Researcher: The target is the cyclophilin TM1367-like domain-containing protein from an unclassified Euryarchaeota. The binder is an antibody Fv, a VH and a VL, numbered sequentially along each chain.
Target sequence: MRSEEMAHVRISFRDGPQVTVEIRDEKTASVRALVDKLPFKSKAQTWGDEVYFSVPFHAPREQDSRMEMEVGEVAFWPDGDAIALFFGPTPISEGLAPMAFSPCNILGRVVGNPAVLKQVKPGTPLEVTRA
Starting design: VH: EVQLQQSGAELVKPGASVKLSCTASGFTISRSLLHWVKQRPEQGLEWIGRIYVPISDTKYDPKFQGKATITADTSSNTAYLQLSSLTSEDTAVYYCARFGASNYWGQGTTLTVSS VL: DIVLTQSQKFMSTSVGDRVSVTCKASQNEKSVIAWYQQKPGQSPKALIYSTDWRLSGVPDRFTGSGSGTDFTLTISNVQSEDLAEYFCQQLSPDFSTFGGGTKLEIK

Folding the sequences together gives this model.
Amino acid sequence: MRSEEMAHVRISFRDGPQVTVEIRDEKTASVRALVDKLPFKSKAQTWGDEVYFSVPFHAPREQDSRMEMEVGEVAFWPDGDAIALFFGPTPISEGLAPMAFSPCNILGRVVGNPAVLKQVKPGTPLEVTRA
Amino acid sequence: EVQLQQSGAELVKPGASVKLSCTASGFTISRSLLHWVKQRPEQGLEWIGRIYVPISDTKYDPKFQGKATITADTSSNTAYLQLSSLTSEDTAVYYCARFGASNYWGQGTTLTVSS
Amino acid sequence: DIVLTQSQKFMSTSVGDRVSVTCKASQNEKSVIAWYQQKPGQSPKALIYSTDWRLSGVPDRFTGSGSGTDFTLTISNVQSEDLAEYFCQQLSPDFSTFGGGTKLEIK
Repeated sequence: MRSEEMAHVRISFRDGPQVTVEIRDEKTASVRALVDKLPFKSKAQTWGDEVYFSVPFHAPREQDSRMEMEVGEVAFWPDGDAIALFFGPTPISEGLAPMAFSPCNILGRVVGNPAVLKQVKPGTPLEVTRA
Repeated sequence: EVQLQQSGAELVKPGASVKLSCTASGFTISRSLLHWVKQRPEQGLEWIGRIYVPISDTKYDPKFQGKATITADTSSNTAYLQLSSLTSEDTAVYYCARFGASNYWGQGTTLTVSS
Repeated sequence: DIVLTQSQKFMSTSVGDRVSVTCKASQNEKSVIAWYQQKPGQSPKALIYSTDWRLSGVPDRFTGSGSGTDFTLTISNVQSEDLAEYFCQQLSPDFSTFGGGTKLEIK
């Protein structure tokens, strides 16, 4: 019985934080694509108060996709085939709330304090695993 | 309510430099990306470059490397485009812009380079 | 780098018609495709962002579509005020380029 394992994902940054993501309950195309490809490695990029990284899957834009995000949200970015973790304003935010570059599919939320993501530097190797 | 107000038309001689301005209202450029675009008569739009203001990070199309310099002054909420060693090929309308779902363009500044 | 090609420089149509403006990217890049309208004497105005996301205030007769390297702006029920030049744009955080434009004339 492994159903509880699919509710959480771990993102481990080399020489940096280890972040747990609580995956949304809905089995959207993005959630299923993520789970099917675990585990995998990538490299971090930053964009304002956003950390993102390429993923080995694609999913189409979903009906509840949006650009306006909340601090702590984790999303899949169809235009860039990437996962993004939002922890504050991005370069196109109009205020203090995160704004995605283009519509993203919601995957879940960071467990705990997403501000630890401020430590992540561009190019940092990372691994995404089942938690 | 968001506006990008650009400086007025310029008439300059070949070989000179010019500095065009773009002042934002309704948002602060201190957290923003701002772009510059060139449009010559009967020609398309050419992306010049952009600045990410919080860290003064600039990127340019290779065609404008060495020609254009993009800067910003957060205290006046104003971005600038400096063009050097002007030639007749620099005669154009220049736009500042914010791209994305919140997409805004300035009214354009006409630059004429003439002897 | 990506080159955007709008193969039709000029198009002519009539009020009530349906017209499609095409844009072909030289390669499939992870980036945003946007569409702009520029009326004579005015600044460009964004219509579509991220392939098919119609921006606020844009009439629903404007529709974006495409995938891979092939993108289309469709104008259904063309109106006289749609007389303009239409540009596609590729946009990433660090770079952008525009198509050469398509001038739409209304007979």
How does this template sit on the target?

Modeller: The heavy chain covers the target's loop from P89 to G95. H:L33 in CDR-H1 shares a backbone-to-backbone hydrogen bond with P91 and packs against it, as does H:Y52 in CDR-H2. In CDR-H3, H:R98 hydrogen-bonds to the backbone of I92 and S93, and H:S102 reaches E94. The light chain covers a second patch. L:D52 forms a salt bridge with R61, L:S50 bonds to D79, and L:Y49, L:W53, L:L91 and L:P93 lie against M67, F101, P103 and W47. All of this is modelled: both the structures and the binding outcomes here come from computation, and no laboratory has measured them.

Researcher: Round 1 is H:S102->N, in CDR-H3. The serine hydrogen-bonds to the target's E94 and rests against it. Does the mutation sacrifice predicted binding strength?

Modeller: No, predicted strength improves, and N102 joins the template. The asparagine still packs against E94, but its side chain now hydrogen-bonds to the backbone of I92. L:Y49 also gains contact with F101. A likely reason is that the longer polar side chain reaches more of the loop.

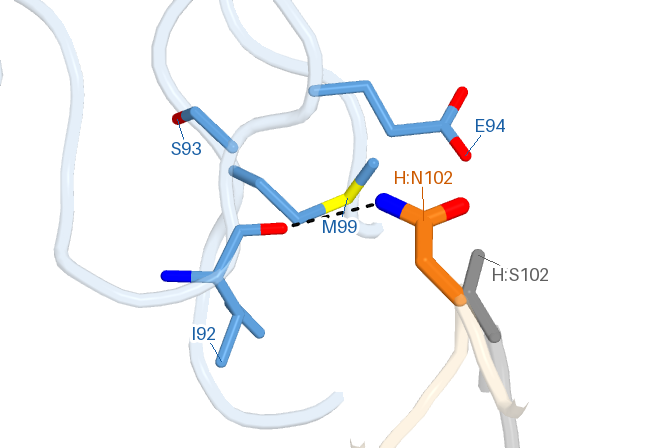
Close-up of H:S102->N beside the target's I92, S93, E94 and M99, with the old side chain in gray, the new one in orange and the target's residues in blue. Throughout, dashed lines are the polar contacts of just the one model drawn; a bond that most other predictions lack is treated as absent in the text.

Researcher: Round 2 is H:L33->S, in CDR-H1. The leucine has that backbone bond to the target's P91 and packs on the same proline. Does the swap weaken predicted binding?

Modeller: Yes, it is predicted to, so L33 stays. The backbone bond survives in the model, but the packing on P91 disappears, and so does H:N102's bond to the I92 backbone. Serine is small and polar, so it probably offers the proline too little greasy surface.

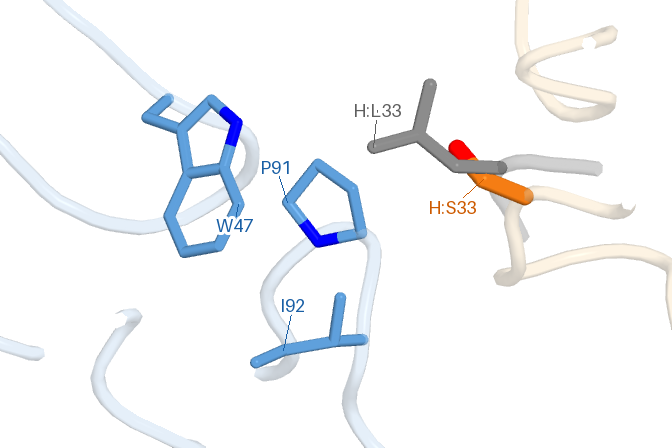
H:L33->S, shown with the target's W47, P91 and I92.

Researcher: Round 3 is H:Y104->R, at the end of CDR-H3. The tyrosine hydrogen-bonds to the target's E94 and packs on it. Is predicted binding gained or reduced?

Modeller: Gained, and the template now carries R104. The arginine forms a salt bridge with E94, while H:V2 and H:F27 now pack on that residue and H:R31 meets P89. H:R98 gives up its bond to the I92 backbone. Opposite charges pairing up is the plausible benefit.

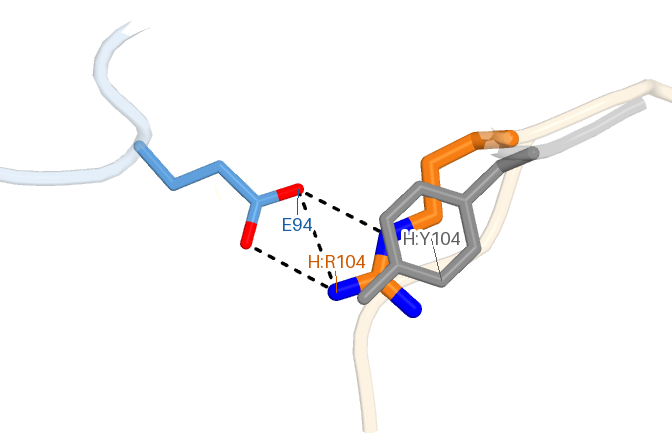
H:Y104->R next to the target's E94.

Researcher: Round 4 moves to CDR-L3 with L:P93->H. The proline packs against the target's W47 and F101. Does the histidine sacrifice predicted strength?

Modeller: No, predicted strength is preserved, at about the same level. With nothing gained, the template keeps P93. The histidine holds both contacts and adds W77, yet H:R98 loses its bond to the P91 backbone and its packing on I92, and H:F27 leaves E94. Those gains and losses may roughly cancel.

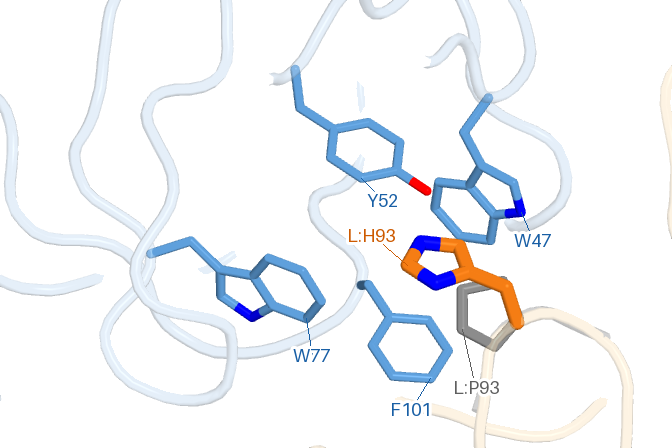
L:P93->H with the target's W47, Y52, W77 and F101.

Researcher: Round 5 returns to CDR-H3 with H:N102->L. In the template, N102 bonds to the I92 backbone and packs on the target's E94. Does leucine weaken predicted binding?

Modeller: Yes, the prediction is weaker, and N102 remains. Leucine touches E94 and M99, but its side chain cannot hydrogen-bond, so the link to I92 is gone. H:R98 picks up a bond to that backbone while losing its bond to P91. A greasy side chain beside a charged glutamate seems a poor trade.

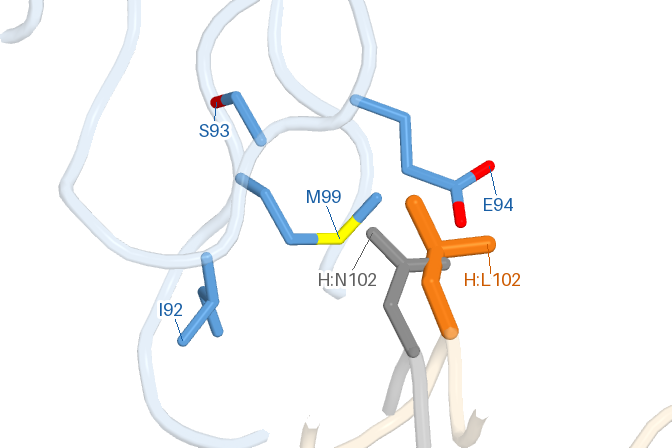
H:N102->L among the target's I92, S93, E94 and M99.

Researcher: Round 6 pairs H:N102->Y with L:Y49->G. N102 has the contacts just described. L:Y49, a framework residue, packs on the target's M67 and S102 and hydrogen-bonds to the backbone of F101. Is predicted binding gained or reduced?

Modeller: Reduced, by a large margin, so neither mutation is kept. The model gives no placement reliable enough to read new contacts from. Glycine has no side chain with which to replace the tyrosine's contacts, which may be part of the problem, but the pair was tried together and the blame can't be divided.

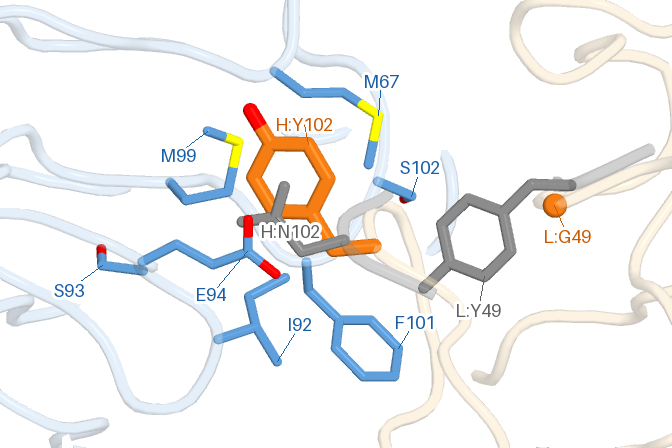
H:N102->Y and L:Y49->G, with the target's M67, I92, S93, E94, M99, F101 and S102.

Researcher: Round 7 is another pair, H:F27->L in CDR-H1 and L:S50->N in CDR-L2. F27 packs on the target's E94. What does S50 do, and does the pair sacrifice predicted strength?

Modeller: S50 hydrogen-bonds to R61 through its backbone, and to R61 and D79 through its side chain. Yes, strength is sacrificed, heavily, in the prediction, and the template is unchanged. L27 only grazes S93 and E94. N50 keeps D79 and packs on P103, but both links to R61 are lost. Those lost bonds are a reasonable suspect, though F27->L could contribute too.

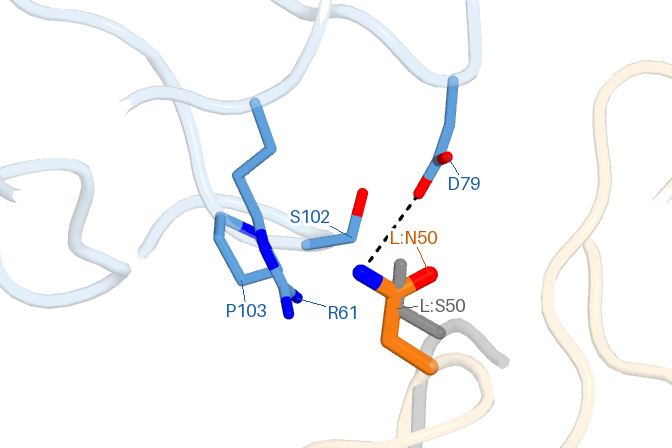
L:S50->N with the target's R61, D79, S102 and P103.

Researcher: Round 8 combines H:G100->S in CDR-H3 with L:Y49->W. G100 has no steady contact with the target, and Y49 still touches M67, S102 and the F101 backbone. Does this weaken predicted binding?

Modeller: No, it is predicted to strengthen it, and both mutations enter the template. S100 now packs on I92. W49 keeps the hydrogen bond to the F101 backbone and the contact with S102, though not the one with M67. H:R98 regains the I92 backbone as H:N102 lets go of it. The new serine contact and the larger aromatic ring could each help; the round doesn't separate them.

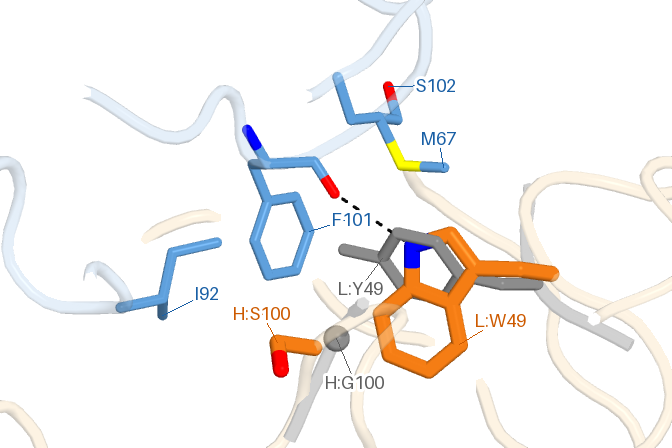
L:Y49->W and H:G100->S, with the target's M67, I92, F101 and S102.

Researcher: Round 9 is L:L91->V, in CDR-L3. The leucine packs on the target's F101. Is predicted binding gained or reduced?

Modeller: Neither; it is predicted to be about the same, and L91 stays. Valine packs on F101 as well. Both side chains are greasy, which probably explains why the change matters so little.

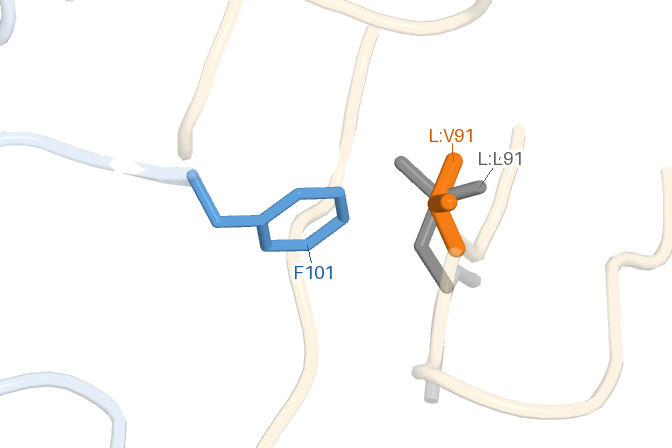
L:L91->V against the target's F101.

Researcher: Round 10 is H:F99->W, in CDR-H3. The phenylalanine makes only glancing contact with the target's I92 and F101. Does tryptophan sacrifice predicted strength?

Modeller: Yes, some predicted strength is lost, and F99 is retained. W99 grazes the same two residues. Around it, H:R98 gains a salt bridge with E94 but loses the P91 backbone, H:L33 no longer packs on P91, and H:F27 leaves E94. The residue's own contacts don't explain the drop; the larger ring may disturb its neighbours.

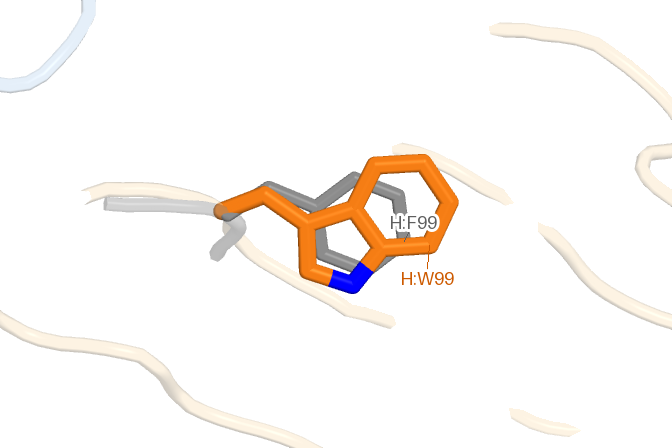
H:F99->W, with no target residue close enough to be drawn.

Researcher: Round 11 is H:R104->Y, which puts the original tyrosine back into the current template. R104 holds the salt bridge with the target's E94. Does the reversal weaken predicted binding?

Modeller: Yes, the model expects weaker binding, and R104 stays. Tyrosine makes a hydrogen bond to E94 instead. H:V2 and H:F27 come away from that glutamate, and H:R98 loses the P91 backbone. This mirrors round 3, again suggesting that a positive charge suits this spot better than a neutral ring.

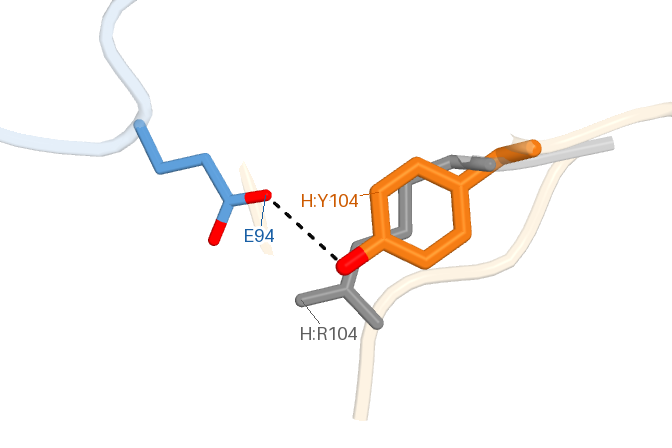
H:R104->Y beside the target's E94.

Researcher: Round 12 tries H:R104->P at the same position, so the same salt bridge is at stake. Is predicted binding gained or reduced?

Modeller: Reduced, according to the prediction, and the arginine remains. P104 has no steady contact with the target. L:K30 reaches D81 and L:V32 reaches D79, but these apparently don't compensate. Proline has no charge to offer E94.

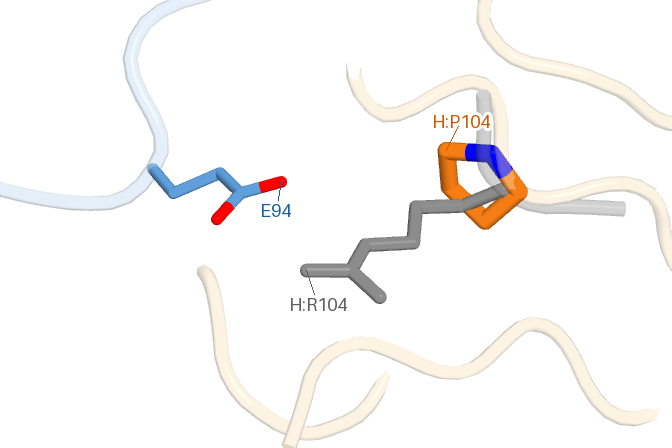
H:R104->P and the target's E94.

Researcher: Round 13 pairs H:G26->Y in CDR-H1 with L:D52->W in CDR-L2. G26 just brushes the target's E94, while D52 forms a salt bridge with R61. Does the pair sacrifice predicted strength?

Modeller: Yes, a loss is predicted, and the template keeps G26 and D52. Y26 finds no steady contact. W52 packs on R61 without the salt bridge, L:W53 leaves R61, and H:F27 leaves E94. Losing the negative charge opposite R61 is a likely contributor, but the pair can't be untangled.

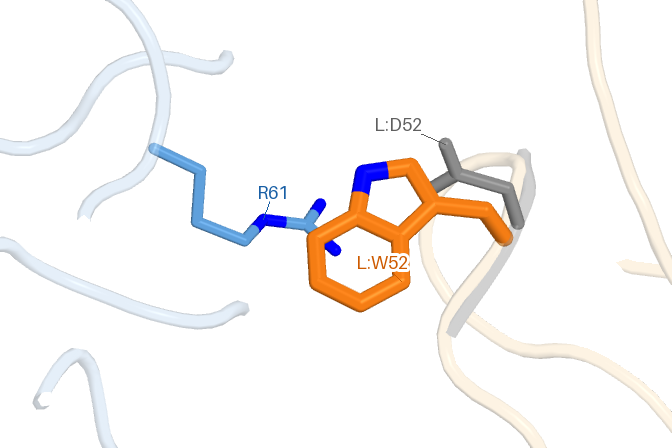
L:D52->W with the target's R61.

Researcher: Round 14 joins H:Y52->N in CDR-H2 and L:V32->I in CDR-L1. Y52 packs on the target's P91, and V32 on F101. Do these weaken predicted binding?

Modeller: No, the model has binding strengthened, and the template takes both. N52 barely meets P91, whereas I32 packs on D79 as well as F101. L:K30 loses a salt bridge with D81. Isoleucine's slightly larger greasy surface may help, but the contacts don't show why giving up Y52 would, and the two effects stay mixed.

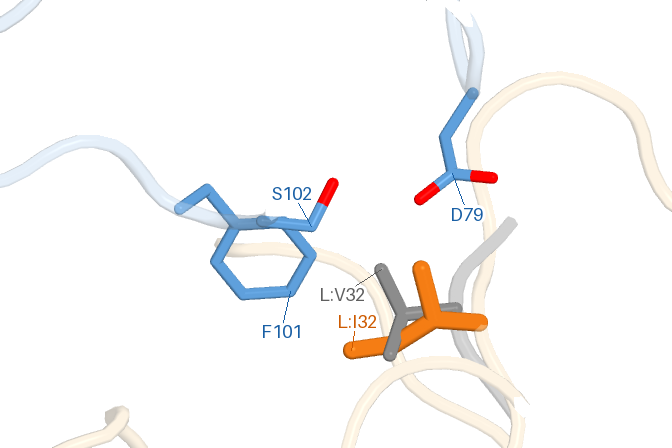
L:V32->I near the target's D79, F101 and S102.

Researcher: Round 15 changes two CDR-H3 residues, H:R98->T and H:S100->V. R98 hydrogen-bonds to the backbone of the target's P91, I92 and S93 and packs on I92, where S100 also packs. Is predicted binding gained or reduced?

Modeller: Reduced, and by a lot, in the prediction; the template keeps R98 and S100. T98 merely skims I92, V100 still packs there, and H:N102 loses E94. The short threonine can't replace the arginine's reach, which is probably the larger loss, though the double change leaves that unproven.

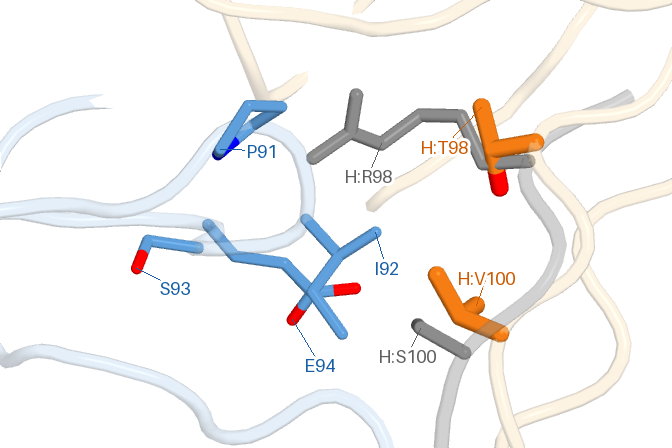
H:R98->T and H:S100->V, with the target's P91, I92, S93 and E94.

Researcher: Round 16 is L:L91->R, at the CDR-L3 position that packs on the target's F101. Does arginine sacrifice predicted strength?

Modeller: Yes, predicted strength falls, and L91 stays. R91 packs on F101 and even hydrogen-bonds to its backbone. Elsewhere, L:W49 loses its own bond to that backbone, H:R98 loses the one to I92, and L:K30 leaves G80. A charged side chain probably fits this greasy spot poorly.

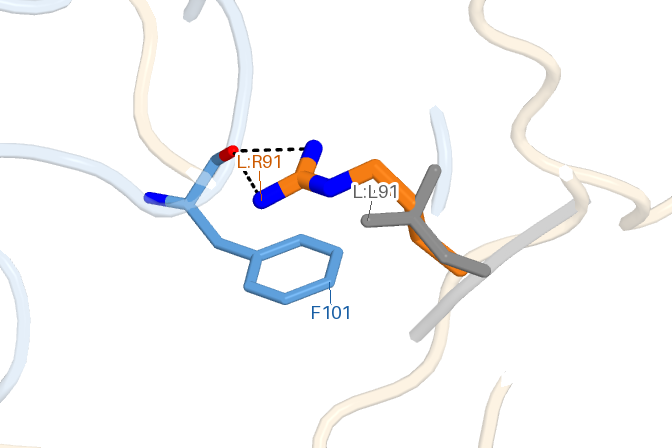
L:L91->R and the target's F101.

Researcher: Round 17 is L:S50->I. The serine still bonds to the target's R61 through backbone and side chain, and to D79 through its side chain. Does isoleucine weaken predicted binding?

Modeller: Yes, severely, by the model's estimate, and S50 is kept. No trustworthy placement comes with it, so there are no new contacts to describe. Isoleucine's side chain can't hydrogen-bond, which would leave the polar groups of R61 and D79 without that partner.

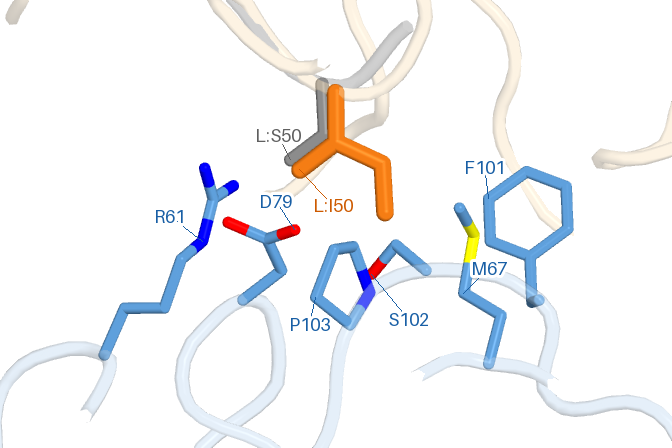
L:S50->I laid onto the earlier design's pose, with the target's R61, M67, D79, F101, S102 and P103.

Researcher: Which design stands at the end, and how does it compare with the start?

Modeller: It is the template from round 14, carrying H:N52, H:S100, H:N102, H:R104, L:I32 and L:W49. It is predicted to bind far better than the starting design, and its modelled interface is confident. Whether it really binds is unknown.
Final design: VH: EVQLQQSGAELVKPGASVKLSCTASGFTISRSLLHWVKQRPEQGLEWIGRINVPISDTKYDPKFQGKATITADTSSNTAYLQLSSLTSEDTAVYYCARFSANNRWGQGTTLTVSS VL: DIVLTQSQKFMSTSVGDRVSVTCKASQNEKSIIAWYQQKPGQSPKALIWSTDWRLSGVPDRFTGSGSGTDFTLTISNVQSEDLAEYFCQQLSPDFSTFGGGTKLEIK

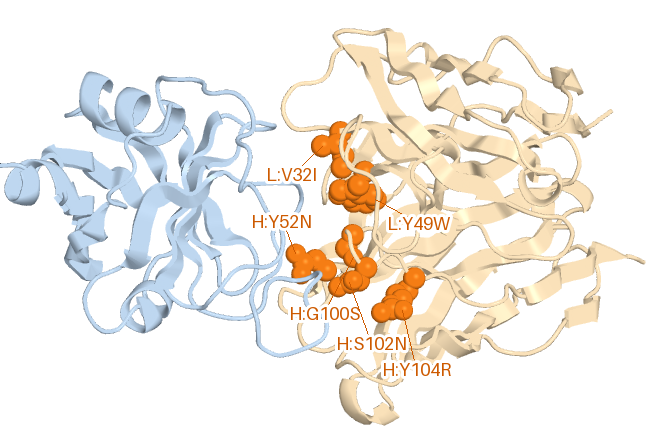
The whole final complex, target in pale blue and binder in pale orange, with the side chains that differ from the start as orange spheres.

Researcher: What does this target want from a binder?

Modeller: On the heavy side, the predictions favor a positive charge facing E94: at H:104, arginine does better than tyrosine or proline. H:102 favors asparagine over serine or leucine, a modest polar side chain beside E94. H:33 wants a greasy residue against P91, since serine loses ground. H:R98 ties down the backbone from P91 to S93 and looks worth keeping, although its only replacement came alongside another mutation.

On the light side, L:S50 is the clearest position to protect. Isoleucine alone is predicted to be very costly, and asparagine also fared badly, though with a second change. L:D52 likely matters for its charge opposite R61, with the same caveat. L:91 accepts leucine or valine against F101 but not arginine, and L:93 tolerates proline or histidine. Tryptophan at L:49 and isoleucine at L:32 both came in with improved pairs, so their individual shares are unknown.

What to avoid, then, is removing charge opposite E94 or R61, putting charge against F101, or replacing the small polar residue at L:50. H:F99 deserves caution too: it hardly touches the target, yet enlarging it is predicted to hurt.